The target is a bacterial threonylcarbamoyl-AMP synthase.

Target sequence: MRSLKSVFSNDEVFAHPTEGVWGLGCNPFSSKAVENLFELKKRPKNKAVIVLAGNKNHLRPFIENLTQSEKKDLYEKWPGPHTWLIPALDSIPKWLKGDTGMVALRLSSHPDVIGITNELNSPICSTSANLSGEETAKNKAEIKKIFGPDLYIADGRLGKLNKPSSVQELITGKWIRK

Starting binder sequence: SMTIAELFRRVFEEPDELDEEDLEHRMIMVNVMYDRAEAERARGGGDPRELAELRFLDRRIEFLLERRRR

The two are predicted to dock like this:
Amino acid sequence: MRSLKSVFSNDEVFAHPTEGVWGLGCNPFSSKAVENLFELKKRPKNKAVIVLAGNKNHLRPFIENLTQSEKKDLYEKWPGPHTWLIPALDSIPKWLKGDTGMVALRLSSHPDVIGITNELNSPICSTSANLSGEETAKNKAEIKKIFGPDLYIADGRLGKLNKPSSVQELITGKWIRK
Amino acid sequence: SMTIAELFRRVFEEPDELDEEDLEHRMIMVNVMYDRAEAERARGGGDPRELAELRFLDRRIEFLLERRRR
């Protein structure tokens, strides 16, 4: 029987709950895992993925060059259902910043996200659990129908937010999604 | 490098084939390009038409997103 740790370490994709929608997740530091994620979702590889964590220490490599004021701005909305876009450090892998040069980060307060990222001792890549242009899966049965019976589905349930997270640029304050 | 129109051709010709995530990605690209072009103009360089084109693209994408989110 597969475990979440074995799925993650083998560059496999898994489904997981969030505050609002089911997500597809994988190891953000593995180009093969992220490639497998994009293939499963049928998503163009040039787009950024969200880096999702339940533990702020897992996001430290992505935010270490931010000023104290910029870090304060992050935590005015975090932990919570808010994704910050920030300029990616040179050390950040290309598949996490896509063609925009921006990395998308989210510190979640959702218990199942916290549990998953603590168990893995890692952030995860995350994207909505849908094929491109289609509605997100609402439950485990729909996930299996859309992505196949062999997709690992982490334990947990959706939070009470009935929509995806908000998305905002940190430096300019421009909103992409409210 | 590609022209602004080449980067965003589908926004004008086939907008209904772009889902919300595609439009959001293109909005981020336009924002990045705008910030670079604005910085070049502040240094006395660049093409002033580029800023106008990027503002037009931004407004088009915002319009499409508003329709999708209703």
């Amino acid at each position: 029987m597969r475990s979440l740790k074995s799925v993650f370490s083998n560059d496999e994709v898994f489904a997981h709950p969030t505050e609002g929608v089911w997500g597809l997740g994988c190891n953000p530091f593995s180009s093969k895992a992220v490639e497998n994620l994009f293939e499963l979702k049928k998503r163009p590889k040039n787009k950024a993925v969200i880096v999702l964590a339940g533990n702020k220490n897992h996001l430290r490599p992505f935010i270490e060059n931010l000023t104290q004021s910029e870090k304060k701005d992050l935590y005015e909305k975090w932990p919570g259902p808010h994704t910050w876009l920030i300029p990616a450090l040179d050390s950040i892998p290309k598949w996490l910043k896509g063609d925009t040069g921006m990395v998308a980060l989210r510190l979640s307060s959702h218990p199942d996200v916290i549990g998953i990222t603590n168990e893995l001792n890692s952030p995860i890549c995350s994207t909505s659990a849908n094929l491109s242009g289609e509605e997100t899966a609402k439950n485990k049965a729909e996930i299996k129908k859309i992505f196949g019976p062999d997709l690992y589905i982490a334990d947990g349930r959706l939070g009470k937010l009935n929509k995806p997270s908000s998305v905002q640029e940190l430096i300019t304050g421009k909103w992409i999604r409210k | 490098s590609m022209t602004i129109a080449e980067l965003f051709r589908r926004v004008f010709e086939e907008p209904d084939e772009l889902d919300e995530e595609d439009l959001e990605h293109r909005m981020i690209m336009v924002n990045v390009m705008y910030d670079r072009a604005e910085a070049e103009r502040a240094r006395g360089g660049g093409d002033p038409r580029e800023l106008a084109e990027l503002r037009f693209l931004d407004r088009r994408i915002e319009f499409l997103l508003e329709r999708r989110r209703r």

All structures here are computed models, and the binding outcomes drawn from them are predictions rather than measurements.

## Variant 1: Phe56→Glu

The mutation Phe56→Glu, in the binder's third helix, ranks far higher than the starting design. Neither side chain keeps a contact with the target, so the interface does not explain the gain. Trading an aromatic ring for a charged group may suit the binder's own surface better. Glu56 is carried forward.

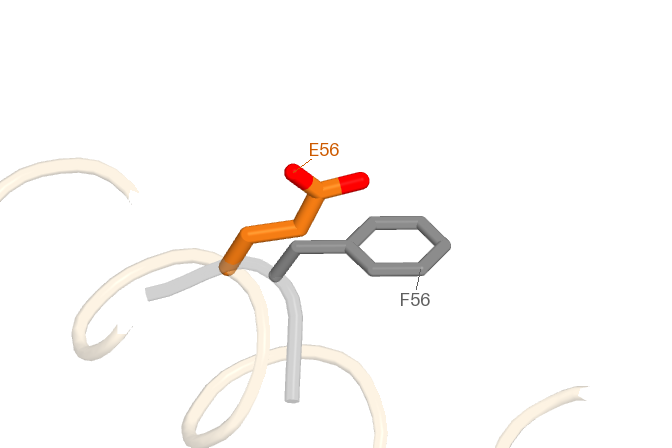
Phe56→Glu is shown with the old side chain gray and the new one orange; target residues, blue in close-ups, are too distant to appear here. Only one of the repeated predictions is pictured each time, with dashes for its possible hydrogen bonds; only those that persist from model to model count as bonds in the text.

## Variant 2: Glu21→Trp

In the binder's second helix, Glu21→Trp is predicted to destabilize the complex greatly. Glu21 forms a salt bridge with target Arg43, whereas the tryptophan variant cannot be placed on the target with confidence. Lost charge pairing and added bulk are both plausible causes. Glu21 stays.

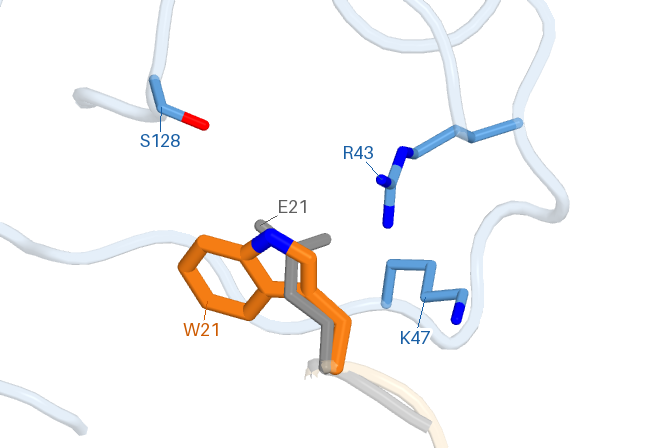
Glu21→Trp is overlaid on the earlier design's pose, beside target Arg43, Lys47 and Ser128.

## Variant 3: His25→Arg

With His25→Arg, also in the second helix, the design ranks far lower. His25 hydrogen-bonds to target Asp99. Arginine could in principle pair with that acid, but the model finds no reliable binding arrangement, so the longer side chain may simply not fit. His25 is retained.

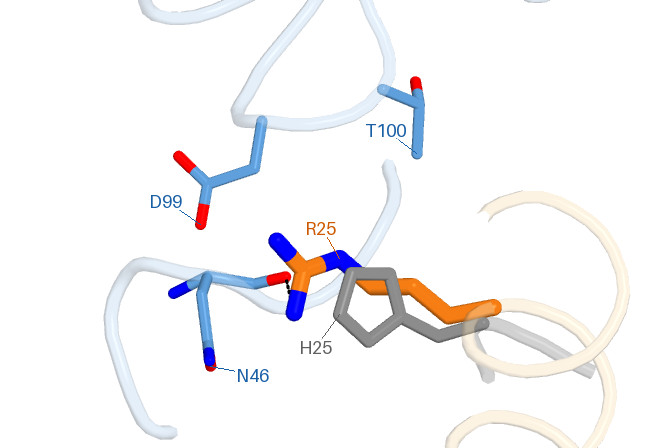
His25→Arg is shown with target Asn46, Asp99 and Thr100.

## Variant 4: Val32→Asn

A large drop in rank follows Val32→Asn in the second helix. Valine rests against target Met102, while asparagine instead hydrogen-bonds to the backbone of target Thr100. The new bond apparently does not repay the loss of nonpolar contact, perhaps because an amide must shed water to form it. Val32 remains.

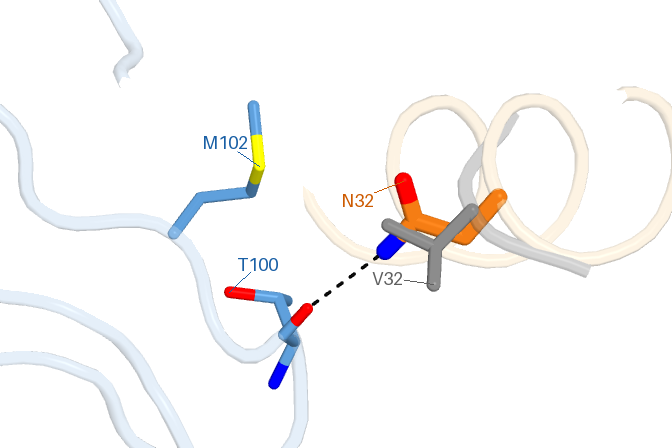
Val32→Asn appears beside target Thr100 and Met102.

## Variant 5: Arg69→Asp

Arg69→Asp, at the end of the binder's third helix, ranks far below the best design so far. Arginine hydrogen-bonds to the backbone of target Ile176 and lies against target Arg177. Aspartate holds no lasting contact, although its charge is opposite to that of Arg177. This suggests that reach and hydrogen bonding matter more here than charge matching, and Arg69 is kept.

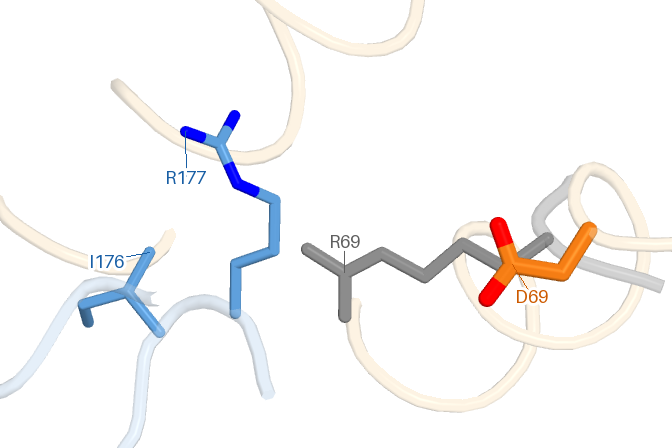
Arg69→Asp is drawn with target Ile176 and Arg177.

## Variant 6: Asn31→His

The second-helix mutation Asn31→His is predicted to stabilize the complex. Like asparagine, histidine hydrogen-bonds to target Glu169 and packs against it, but it also reaches target Lys174. The ring's broader contact probably accounts for the gain, even though binder Asp22 loses its salt bridge to target Lys47. His31 joins Glu56 in the best design so far.

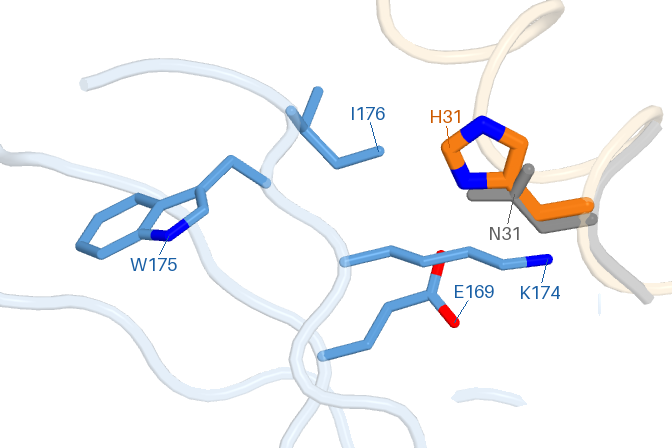
Asn31→His is shown among target Glu169, Lys174, Trp175 and Ile176.

## Variant 7: Asp19→Glu

In the loop before the binder's second helix, Asp19→Glu ranks lower. Aspartate sits against target Gly133 and hydrogen-bonds to its backbone, while glutamate makes no persistent contact. Since the charge is unchanged, the extra methylene group may carry the carboxylate out of position. Asp19 stays.

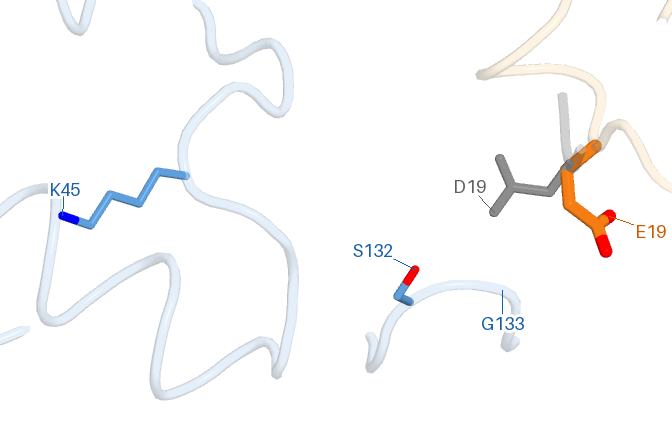
Asp19→Glu appears with target Lys45, Ser132 and Gly133.

## Variant 8: Arg69→Trp

The prediction for Arg69→Trp is a less stable complex. Tryptophan preserves the packing against target Arg177 but not the hydrogen bond to the backbone of target Ile176. Elsewhere, binder Asp22 regains its salt bridge with target Lys47. Together with the aspartate variant, this suggests that packing supplies only part of what arginine offers. The mutation is dropped.

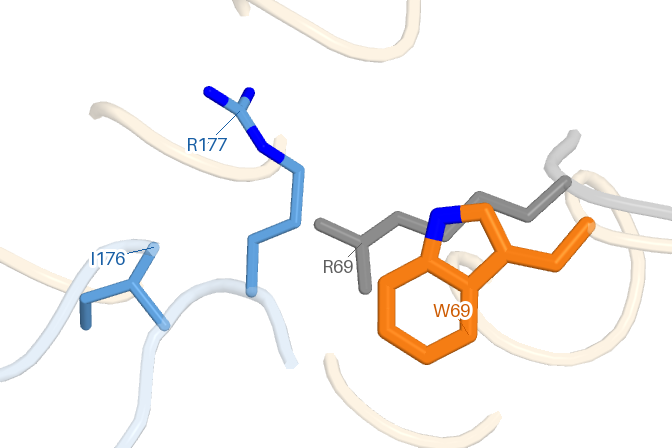
Arg69→Trp is shown next to target Ile176 and Arg177.

## Variant 9: Asp19→Leu

The loop mutation Asp19→Leu ranks much lower. Leucine still touches target Gly133, but its side chain cannot hydrogen-bond to the backbone. The binder also shifts on the target, and its Asp35 loses both a salt bridge to target Lys174 and a like-charge approach to target Glu169. The loop's polar contact may help set the binder's orientation, and Asp19 is retained.

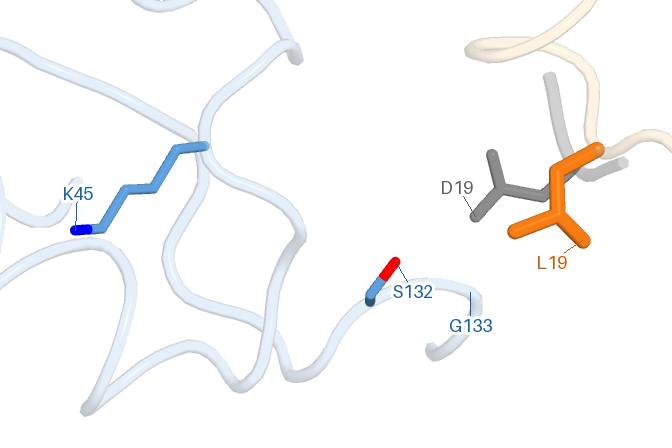
Asp19→Leu is drawn beside target Lys45, Ser132 and Gly133.

## Variant 10: Ala42→Arg

Ala42→Arg, at the far end of the second helix, leaves the rank essentially unchanged. Neither residue engages the target consistently, so the added length and charge probably face solvent. The binder keeps Ala42.

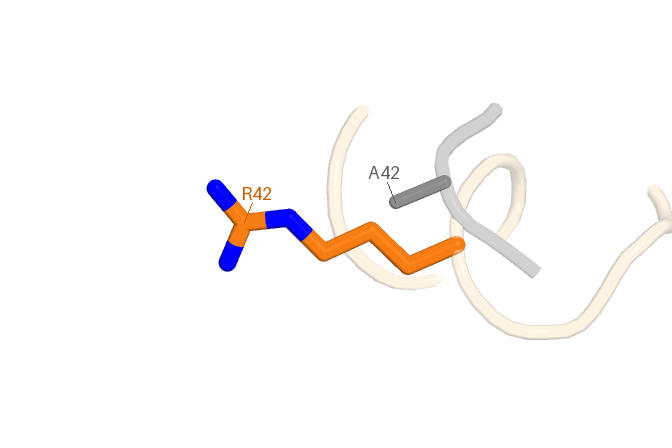
Ala42→Arg is shown with no target residue near enough to draw.

## Variant 11: Met27→Leu

With Met27→Leu in the second helix, the design ranks higher. Both side chains pack against target Ile176, and binder His25 gains a contact with target Lys47. Leucine is branched and less flexible than methionine, so it may provide the same nonpolar contact with less loss of freedom. Leu27 is carried forward with Glu56 and His31.

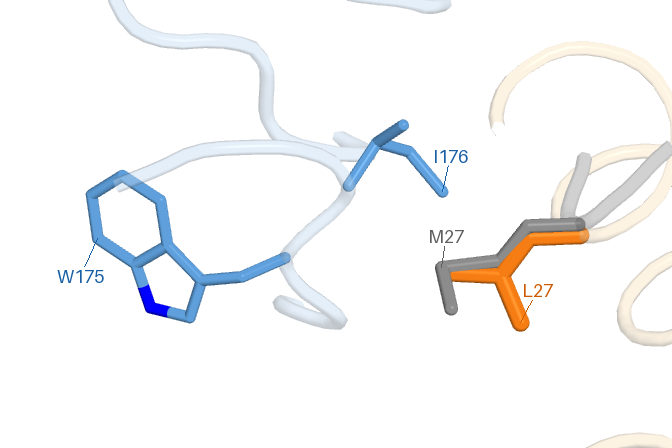
Met27→Leu appears alongside target Trp175 and Ile176.

## Variant 12: Asp19→Gln

Asp19→Gln is predicted to destabilize the complex. In the best design so far, this loop aspartate only grazes target Ser132 and Gly133, while glutamine packs against Gly133, so the contacts do not explain the loss. The glutamate, leucine and glutamine results together suggest a preference for a side chain that is both short and acidic. Asp19 remains.

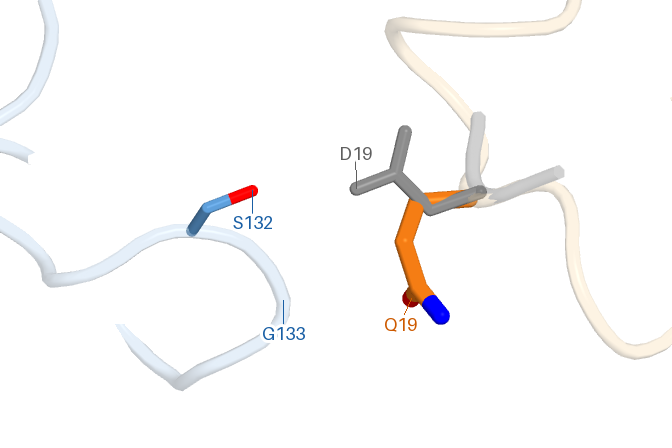
Asp19→Gln is shown with target Ser132 and Gly133.

## Variant 13: Ala39→Arg

The variant carrying Ala39→Arg ranks about level with the best design so far. This second-helix position has no sustained target contact with either side chain. The salt bridge between binder Asp22 and target Lys47 reappears without evident benefit, and the mutation is not adopted.

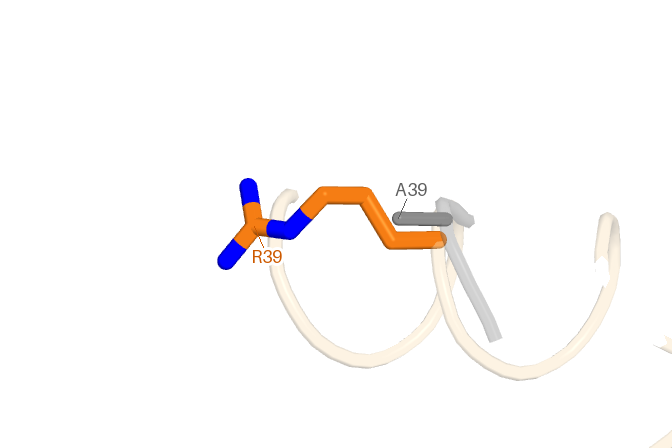
Ala39→Arg is drawn with no target residue in range.

## Variant 14: Met29→Leu

Predicted stability hardly changes with Met29→Leu in the second helix. Leucine lies against target Asp99 and Thr100 just as methionine does, and binder Asp22 again picks up target Lys47. Either nonpolar side chain seems able to cover this patch. Met29 stays.

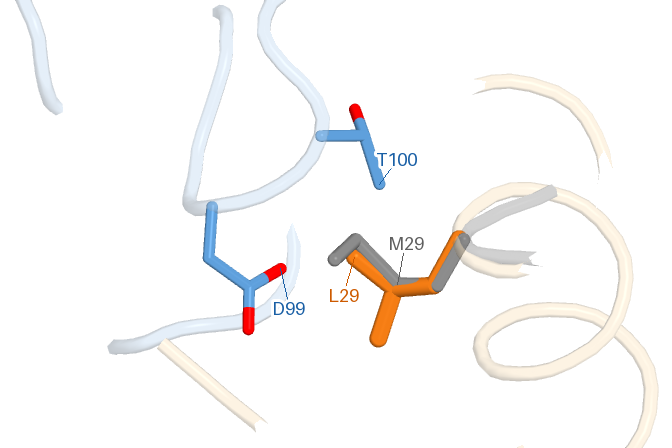
Met29→Leu appears beside target Asp99 and Thr100.

## Variant 15: Arg49→Glu

Arg49→Glu reverses a charge in the third helix and ranks about the same. Neither side chain has a regular partner on the target, which probably explains the indifference. Arg49 is kept.

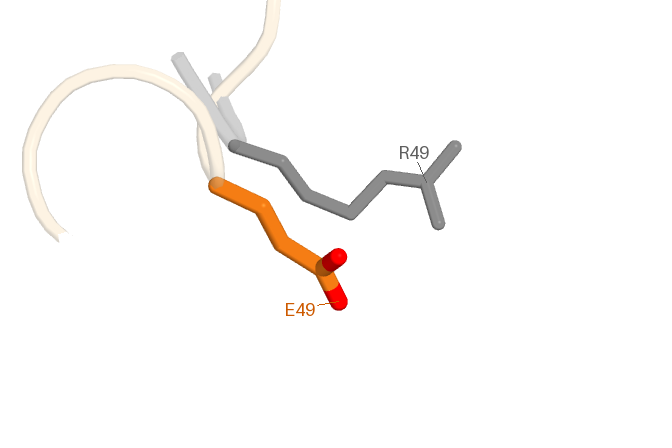
Arg49→Glu is shown without target residues, as none lies close by.

## Variant 16: Asp35→Val

In the second helix, Asp35→Val makes little difference to the rank. Aspartate forms a salt bridge with target Lys174 but also sits near the like charge of target Glu169. Valine gives up both and only brushes target Thr172. Meanwhile, binder Asp22 pairs with target Lys47, binder Leu27 meets target Lys174, and binder His31 hydrogen-bonds to target Thr172. Gains and losses may roughly cancel, and Asp35 remains.

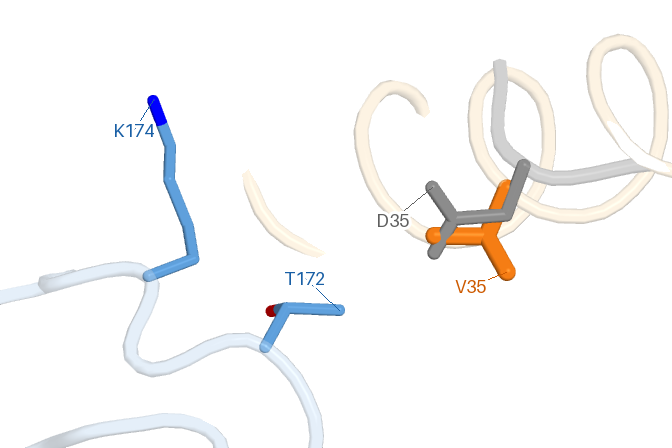
Asp35→Val is drawn with target Thr172 and Lys174.

## The final design

The best design overall combines Met27→Leu, Asn31→His and Phe56→Glu. It ranks far higher than the starting design, and its interface is predicted with confidence.

Final binder sequence: SMTIAELFRRVFEEPDELDEEDLEHRLIMVHVMYDRAEAERARGGGDPRELAELRELDRRIEFLLERRRR

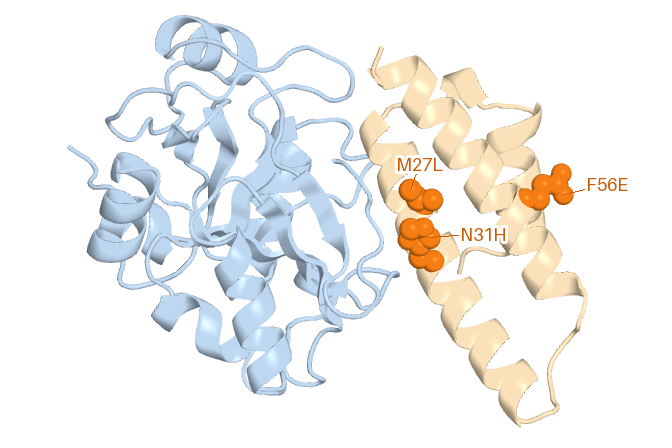
The whole final complex is shown with the target pale blue, the binder pale orange and the side chains that differ from the start as orange spheres.

## What this target wants from a binder

The predictions favor an interface carried by the binder's second helix, with nonpolar side chains at its center. Binder Leu27 and Ile28 meet target Ile176, and Ile28 also covers target Leu85 and Thr100. Methionine and leucine serve about equally at binder position 29, while valine is strongly preferred to asparagine at 32.

Around this center, the favored side chains are polar. Binder His25 bonds to target Asp99, and binder His31 spans target Glu169 and Lys174. Binder Glu24, never varied, pairs with target Arg177. From the third helix, Arg69 packs against that same arginine and bonds to the backbone of target Ile176. The acid at binder position 35 appears dispensable. Away from the interface, glutamate is strongly favored over phenylalanine at 56, while the mutations at 39, 42 and 49 are neutral.

The predictions argue against replacing binder Asp19 or putting tryptophan in place of Glu21, although neither is among the final design's steady contacts. They also argue against choosing a residue for opposite charge alone, as with arginine at binder position 25 or aspartate at 69, where size and hydrogen-bond geometry seem to count for more.